The surface covered by this binder was a largely helical patch on a TusA family sulfurtransferase from Piscirickettsiaceae. It combined exposed hydrophobic side chains with polar and charged ones, and took in a short stretch of loop. The binder was a nanobody of 119 residues, numbered here sequentially along its chain. All the structures, and all the gains and losses described, are computational estimates rather than measurements.

Target sequence: MPEALEIDATGLKCPMPVIKLQQQVRRCEPGQLLKLLTTDKAAEKDVRSWCRLNRHDFLSIETLSQHQLLTIRVNAKES

Starting nanobody: QVQLVESGGGLVQAGGTLKLSCAASGSTSGIAYMAWYRQAPGKQRELVASIILPGLIKYADSVKGRFTISKDNAENTLYLRMNSLKPEDTAVYYCKAISMEYDEDYDYWGQGTQVTVSS

The two are predicted to dock like this:
């Protein structure tokens, strides 16, 4: 069962949530699910743009009482 | 350890163009973020433009459409092309980098380069 990795970026402001995501993605195999926890509302836009530029999947966002949970799937760097 | 050295500042007439450079040296492979900030006398340092590598770019509203940030990865140099310069762009411009090393993040700043826009 592929495990989702969590990235705790709560309390961090732009650009740190995306930087933390990028660092973890560099260590991931294709297919890995990542769950990014954020409190900075600007993070969603940055993460969506970053995924588009790097051809990863932005799967979902869940707004909870104290944070947002963004789910991303890492894709291979194939052209 | 990363060193940042800014250059390209100077005196320019309103409406003019300048291109700033920030040469990064040292342990640059971990750099994940580079940005230009500026500080006018008596004001707080403010973000001008940033790039999250490899290509997520953001600009302050006051410079959108006039300034362009870019990075030459082969030379590890960040650029800021400033068009249609205004007197309110007068400031010391600073380069910032964030490096990710062994799950730790480190902030680095250059010493700044002066930009003066005359009317």
């Amino acid at each position: 069962m592929p495990e989702a990795l969590e990235i705790d970026a709560t309390g961090l402001k732009c650009p740190m949530p995306v930087i933390k995501l990028q660092q973890q993605v560099r260590r991931c195999e294709p297919g890995q699910l990542l769950k990014l926890l954020t409190t900075d509302k600007a993070a969603e836009k940055d993460v969506r743009s970053w995924c588009r530029l790097n051809r990863h999947d932005f799967l979902s966002i869940e707004t909870l009482s104290q944070h947002q949970l963004l789910t991303i799937r890492v894709n291979a760097k194939e052209s | 350890q990363v060193q940042l050295v800014e250059s390209g500042g100077g005196l320019v007439q309103a409406g003019g163009t300048l291109k700033l450079s920030c040469a990064a040296s040292g342990s640059t492979s971990g750099i994940a973020y580079m940005a230009w900030y500026r500080q006018a006398p008596g004001k707080q340092r403010e973000l001008v433009a940033s790039i999250i590598l490899p290509g997520l770019i953001k600009y302050a509203d006051s410079v959108k459409g006039r300034f362009t940030i870019s990075k030459d990865n082969a030379e590890n140099t960040l650029y800021l092309r400033m068009n249609s310069l205004k007197p309110e762009d007068t400031a010391v411009y600073y380069c910032k980098a964030i490096s990710m090393e062994y799950d730790e993040d480190y902030d680095y700043w250059g010493q700044g380069t002066q930009v003066t826009v005359s009317s």

On the target, the patch comprised loop residues C14 and P15, a helical stretch from M16 to R27, and another from D46 to N54. The nanobody met it with CDR1 (around positions 31 to 33), CDR2 (52 to 58) and CDR3 (98 to 105). Each step introduced substitutions into the parent sequence, meaning the best nanobody so far, and was judged against it.

Step 1 changed I to L at position 31, I to A at 52, L to I at 53 and D to Y at 105. I31 had no stable contact, I52 lay against target P15 and V18, the L53 backbone hydrogen-bonded to target Q22, and D105 touched target M16 and paired with K20. The combination was predicted to be harmful and was dropped. No reliable binding arrangement emerged, though shrinking residue 52 may have removed useful hydrophobic surface.

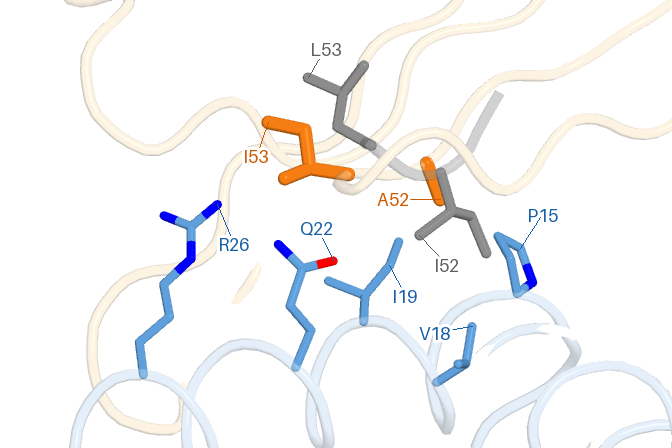
I to A at 52 and L to I at 53 near target P15, V18 and Q22, with old side chains gray, new ones orange and target residues blue. Here and below, any dashes link polar atoms that lie close in one sampled model; the description keeps to bonds found in a majority of the models.

Step 2 changed I to F at position 52, L to I at 53, P to L at 54 and D to P at 105. P54 only grazed target Q22 and N54; the others still met target P15 and V18 (I52), Q22 (L53), and M16 and K20 (D105). The modelled interface improved greatly, and this variant became the parent sequence.

F52 now also reached target I19, I53 rested on Q22, and L54 packed against target Q22 and W50. The backbones of L54 and A32 both hydrogen-bonded to target Q22. P105 kept target M16 without the salt bridge. Elsewhere, L56 gained target W50 while losing its packing on D46, I98 gained target P15, and K58 left target C14. Fuller hydrophobic coverage and a better-held glutamine probably explained the gain, though no substitution could be credited alone.

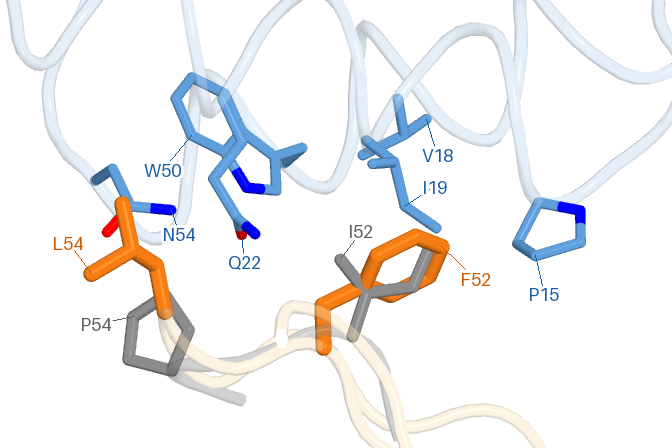
I to F at 52 and P to L at 54, with target P15, V18, I19, Q22 and W50.

Step 3 changed I to L at position 53, L to I at 54 and 56, and I to V at 98. Residues 53 and 54 engaged target Q22, L54 also met W50, L56 lay on target S49 and W50, and I98 spanned target P15, M16 and I19. Predicted affinity fell sharply, and the complex could not be modelled with confidence. Every replacement was still hydrophobic, suggesting that branching and reach mattered too.

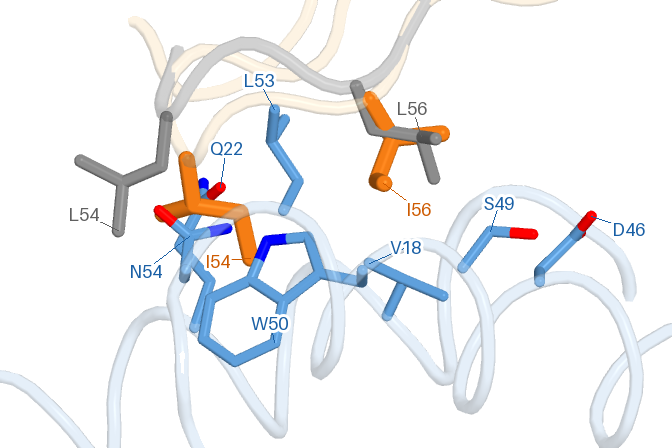
L to I at 54 and 56, overlaid on the parent's pose beside target Q22, S49 and W50.

Step 4 changed F to L at position 52, which covered target P15, V18 and I19, and I to L at 98, which covered target P15, M16 and I19. The modelled interface deteriorated severely. Both leucines lost target P15, L98 also lost M16, and L54 gave up its hydrogen bond and its contact with target W50. New L56 contacts with target D46 and L53 apparently could not make up for this looser fit.

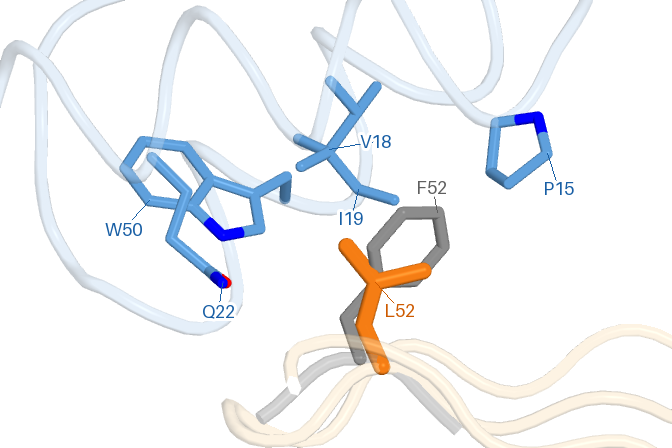
F to L at 52, with target P15, V18 and I19.

Step 5 changed I to L at position 53, which rested on target Q22, and K to Y at 58, which formed a salt bridge with target D46. Predicted affinity fell. Binder L53 shifted to target R26, and Y58 found no lasting partner. The L54 backbone gained a hydrogen bond to target N54, but this probably did not offset the lost charge pair and glutamine packing.

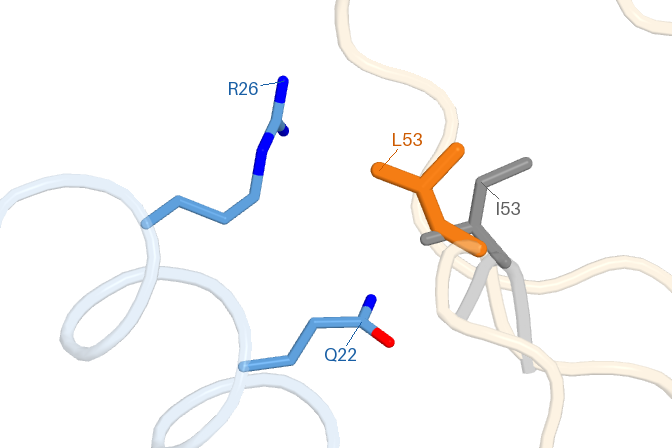
I to L at 53, with target Q22 and R26.

Step 6 changed A to S at position 32 and I to V at 98. A32 touched target I19 and hydrogen-bonded to Q22 through its backbone, while I98 lay across target P15, M16 and I19. The pair was predicted to be harmful. Both new residues retained only target I19, although F52 gained target Q22 and L56 regained D46. Valine, one carbon shorter than isoleucine, may have lacked the reach, and the lost hydrogen bond may also have counted.

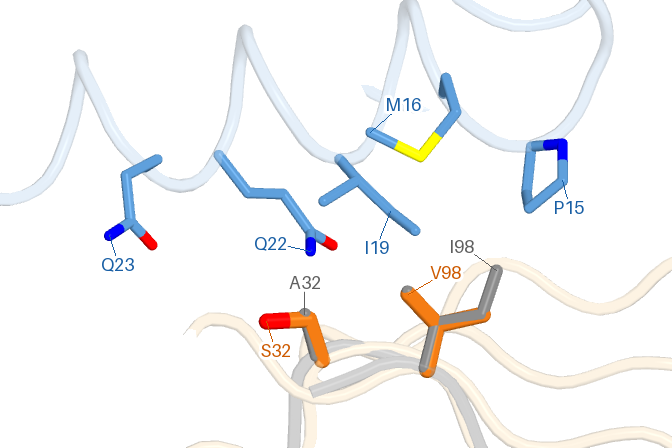
A to S at 32 and I to V at 98, with target P15, M16, I19 and Q22.

Step 7 changed Y to H at position 33, which sat on target P15 and I19, and D to E at 103, which paired with target R27. The modelled interface deteriorated. Both replacements kept the same partners, so the contacts did not explain the result. Histidine's smaller, more polar ring may have suited these nonpolar residues less well.

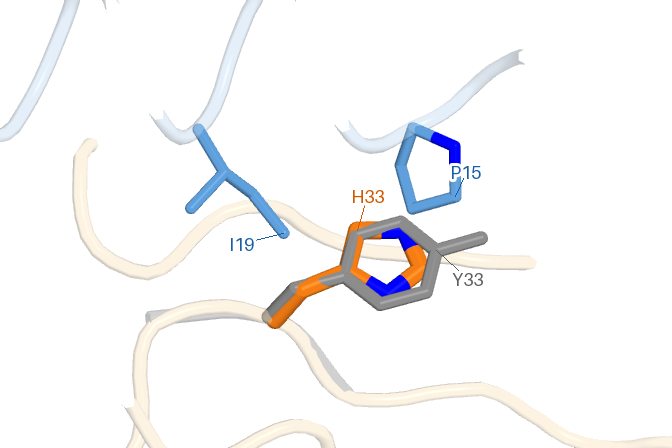
Y to H at 33, with target P15 and I19.

Step 8 changed F to I at position 52 and L to P at 54, restoring the starting residues. F52 covered target P15, V18 and I19, and L54 engaged target Q22 and W50. The reversal lowered predicted affinity. I52 lost target I19, P54 made only glancing contacts, and the hydrogen bond to target Q22 passed from A32 to I53. Proline has no backbone NH to donate, which may have contributed. The comparison showed that F52 and L54 helped as a pair, without separating their effects.

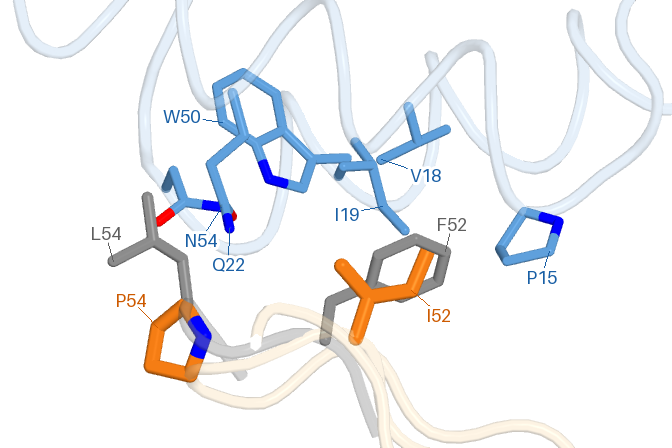
F to I at 52 and L to P at 54, with target P15, V18, I19, Q22 and W50.

Step 9 changed A to V at position 32, G to V at 55, D to G at 103 and P to I at 105. A32 met target I19 and Q22, G55 brushed target L53, D103 paired with target R27, and P105 touched target M16. These substitutions were predicted to be very harmful, and no dependable placement was found. Valine may have crowded sites that held small residues, while glycine could not supply a salt bridge.

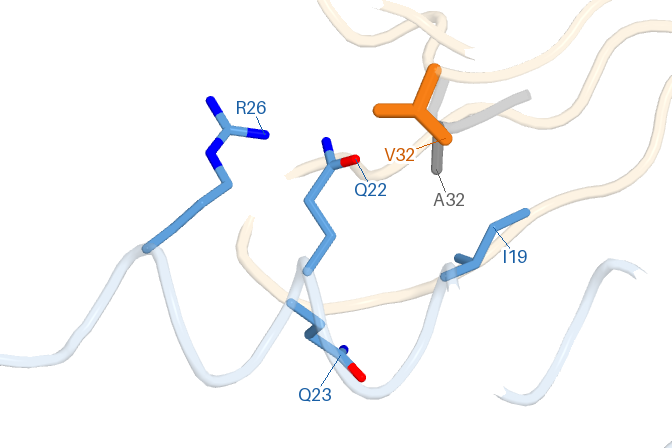
A to V at 32, with target I19, Q22, Q23 and R26.

Step 10 changed F to W at position 52, over target P15, V18 and I19, and L to F at 54, against target Q22 and W50. Predicted affinity dropped steeply. The model gave no trustworthy arrangement, perhaps because enlarging both nearby side chains exceeded the space available.

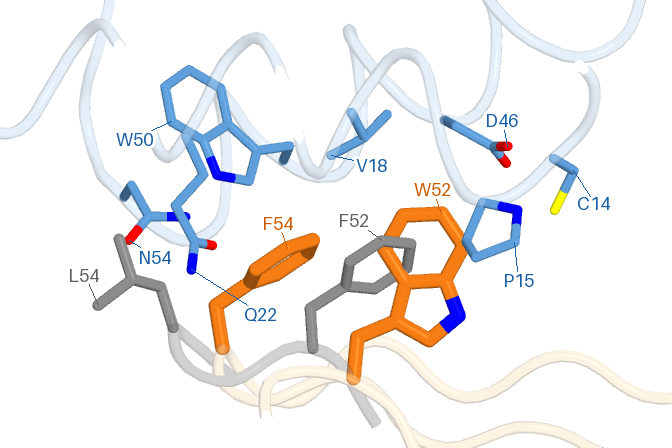
F to W at 52 and L to F at 54, with target P15, V18, Q22 and W50.

Step 11 changed F to N at position 52, I to Q at 53, K to M at 58 and M to I at 100. In that order, the old residues contacted the target at P15, V18 and I19; at Q22; at D46; and at I19 and Q23. The modelled interface deteriorated badly, leaving the nanobody's position uncertain. Putting amides in place of hydrophobic groups, and removing the charge opposite target D46, were both plausible causes.

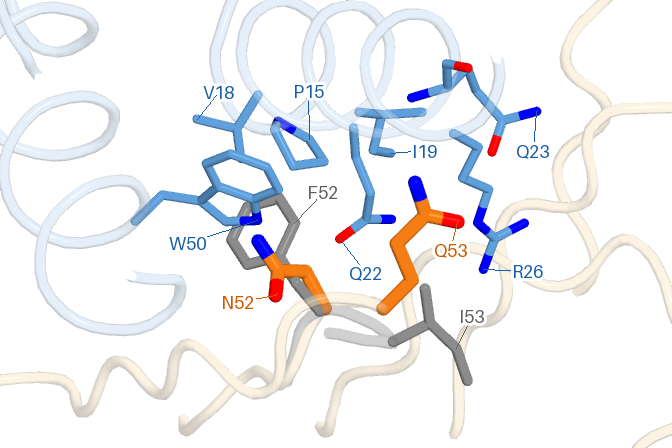
F to N at 52 and I to Q at 53, overlaid on the parent's pose near target P15, V18, I19 and Q22.

Step 12 changed Y to W at position 33, F to A at 52, L to P at 54 and P to G at 105. Y33 and F52 shared target P15 and I19, with F52 also on V18; L54 met target Q22 and W50, and P105 met target M16. A large fall in predicted affinity followed. W33 kept its partners, but A52 and G105 had none, and P54 only rested on target Q22. L56 lost target S49 and W50, and I53 took over A32's hydrogen bond. The widespread loss of packing probably drove the decline.

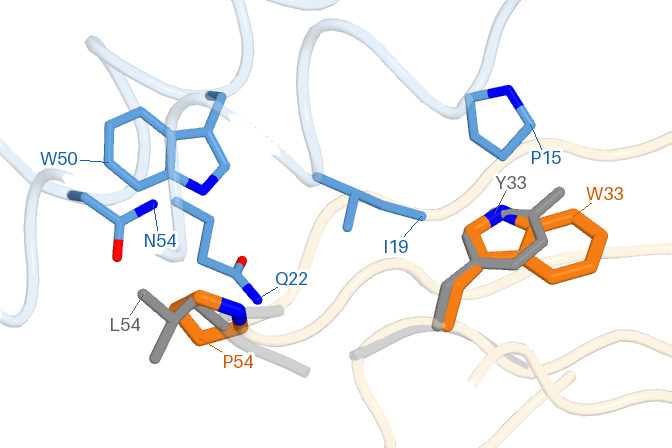
L to P at 54 and Y to W at 33, with target P15, I19, Q22 and W50.

Step 13 changed A to G at position 32, beside target I19 and Q22, and I to F at 98, on target P15, M16 and I19. The pair was predicted to be strongly harmful and yielded no credible complex. Glycine may have loosened CDR1, or the rigid ring may have fitted poorly in isoleucine's place.

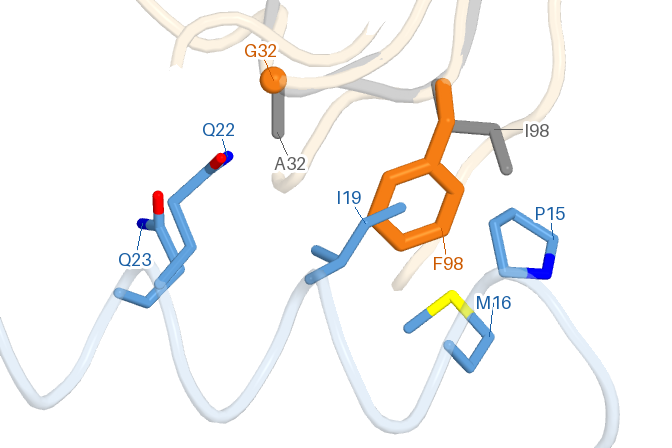
I to F at 98 and A to G at 32, overlaid on the parent's pose with target P15, M16, I19 and Q22.

Step 14 changed Y to L at position 33, F to Y at 52, G to D at 55 and K to G at 58. The two aromatic residues shared target P15 and I19, F52 also met V18, G55 skimmed target L53, and K58 paired with target D46. Predicted affinity fell heavily, with no well-defined arrangement to inspect. Removing a positive charge and adding a negative one in the loop facing target D46 may have been costly, as may losing the ring at 33.

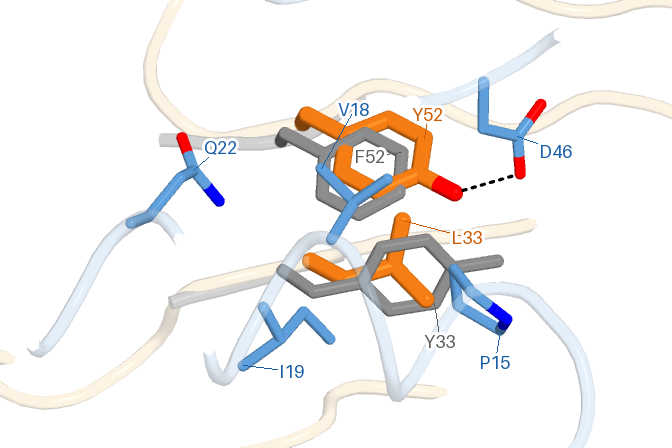
F to Y at 52 and Y to L at 33, with target P15, V18, I19 and D46.

Step 15 changed F to V at position 52, L to W at 54, G to S at 55 and K to N at 58. These CDR2 residues lay, respectively, against the target's P15, V18 and I19; Q22 and W50; the edge of L53; and D46. The modelled interface deteriorated greatly and could not be placed reliably. Too little bulk at 52, too much at 54 and the missing charge at 58 could each have contributed.

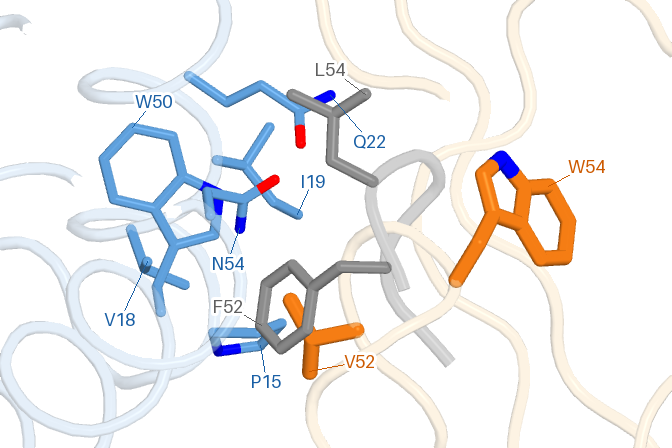
F to V at 52 and L to W at 54, with target P15, V18, Q22 and W50.

Step 16 changed Y to W at position 33, on target P15 and I19, and F to Y at 52, on target P15, V18 and I19. Predicted affinity rose, and both substitutions entered the parent sequence. The partners were unchanged, so the contacts alone offered no explanation, but broader aromatic surfaces may have covered the patch more fully. Each substitution had appeared in an unfavorable set, in steps 12 and 14, showing how accompanying changes can obscure a residue's value.

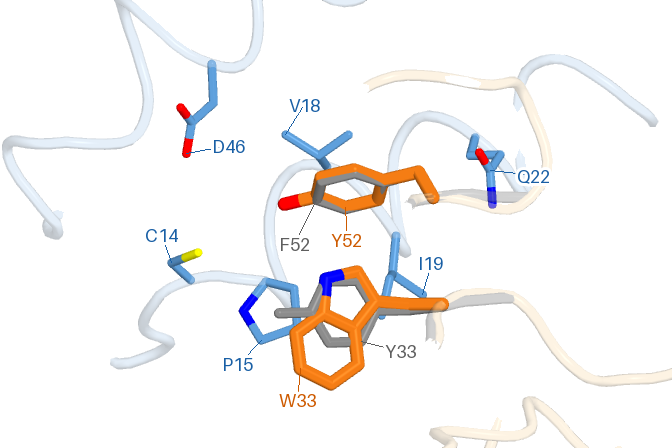
F to Y at 52 and Y to W at 33, with target P15, V18 and I19.

Step 17 changed G to Y at position 55, which skimmed target L53, and D to Y at 103, which paired with target R27. The result was a large drop in predicted affinity. Y55 still hardly reached target L53, Y103 merely packed against R27, and L56 lost target S49. The likely costs were the lost charge pair and strain in CDR2, since glycine permits backbone angles that other residues resist.

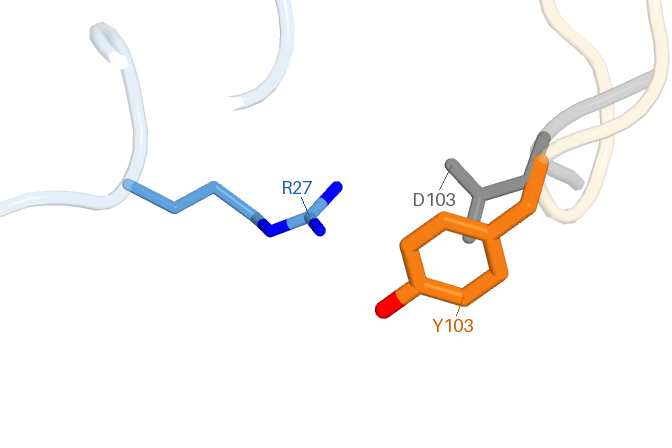
D to Y at 103, with target R27.

Step 18 changed L to T at position 54, M to H at 100, D to Y at 103 and P to I at 105. L54 engaged target Q22 and W50, M100 lay on target I19 and Q23, D103 paired with target R27, and P105 touched target M16. The set was predicted to be harmful. T54 both packed against and hydrogen-bonded to target Q22 and W50, and H100 and I105 kept their predecessors' partners. However, Y103 made no stable contact and I53 left target Q22, losses that may have outweighed the new polar bonding.

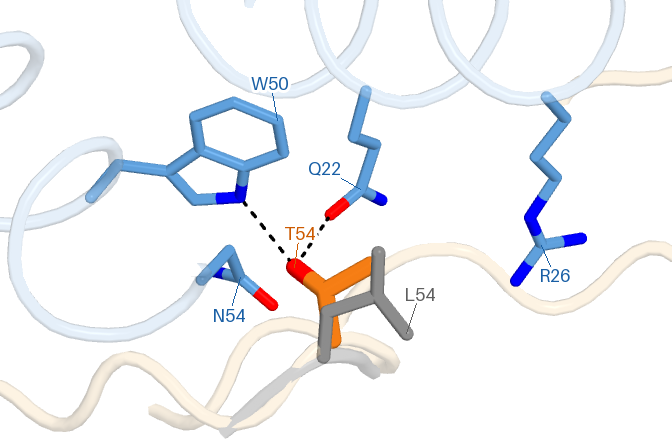
L to T at 54, with target Q22, R26, W50 and N54.

Step 19 changed Y to V at position 52, G to A at 55, L to E at 56 and D to G at 103. Y52 covered target P15, V18 and I19, G55 grazed target L53, L56 lay on target S49 and W50, and D103 paired with target R27. The modelled interface deteriorated sharply, and no convincing complex was obtained. The lost ring and salt bridge were possible causes, as was a new acid near target W50 and D46.

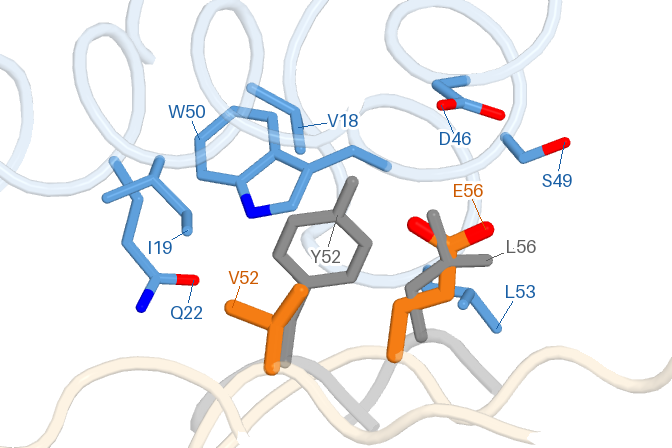
Y to V at 52 and L to E at 56, with target V18, I19, D46, S49 and W50.

The best design was therefore that of step 16, which carried W33, Y52, I53, L54 and P105 as its changes from the start. Its interface was modelled with confidence, and its predicted affinity was far higher than that of the starting nanobody.

Final nanobody: QVQLVESGGGLVQAGGTLKLSCAASGSTSGIAWMAWYRQAPGKQRELVASIYILGLIKYADSVKGRFTISKDNAENTLYLRMNSLKPEDTAVYYCKAISMEYDEPYDYWGQGTQVTVSS

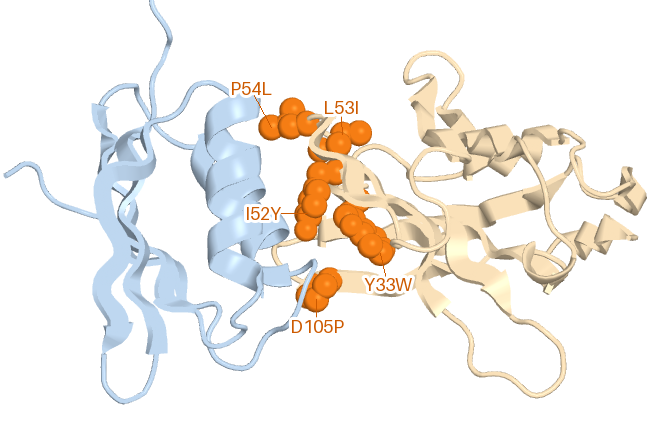
The whole final complex, with the target pale blue, the binder pale orange and side chains that differ from the start shown as orange spheres.

Against this target, the predictions favored broad coverage of P15, V18 and I19 by aromatic binder residues, best of all W33 with Y52. Beside these they favored I98 across target P15, M16 and I19, with M100 and P105 extending the nonpolar contact. Target Q22 was best held by the backbones of a small A32 and of L54, with I53 packed alongside, while leucines at 54 and 56 covered target W50. Charged partners completed the site: binder K58 for target D46, and binder D103 for target R27.

The predictions disfavored variants that put small or aliphatic residues at 52, bulky rings at 54, or valine, leucine or phenylalanine at 98, as well as those that replaced G55 or removed either of these salt bridges. Because substitutions always came in groups, these preferences were inferences about combinations, but they consistently pointed to a closely fitted hydrophobic center flanked by complementary charges.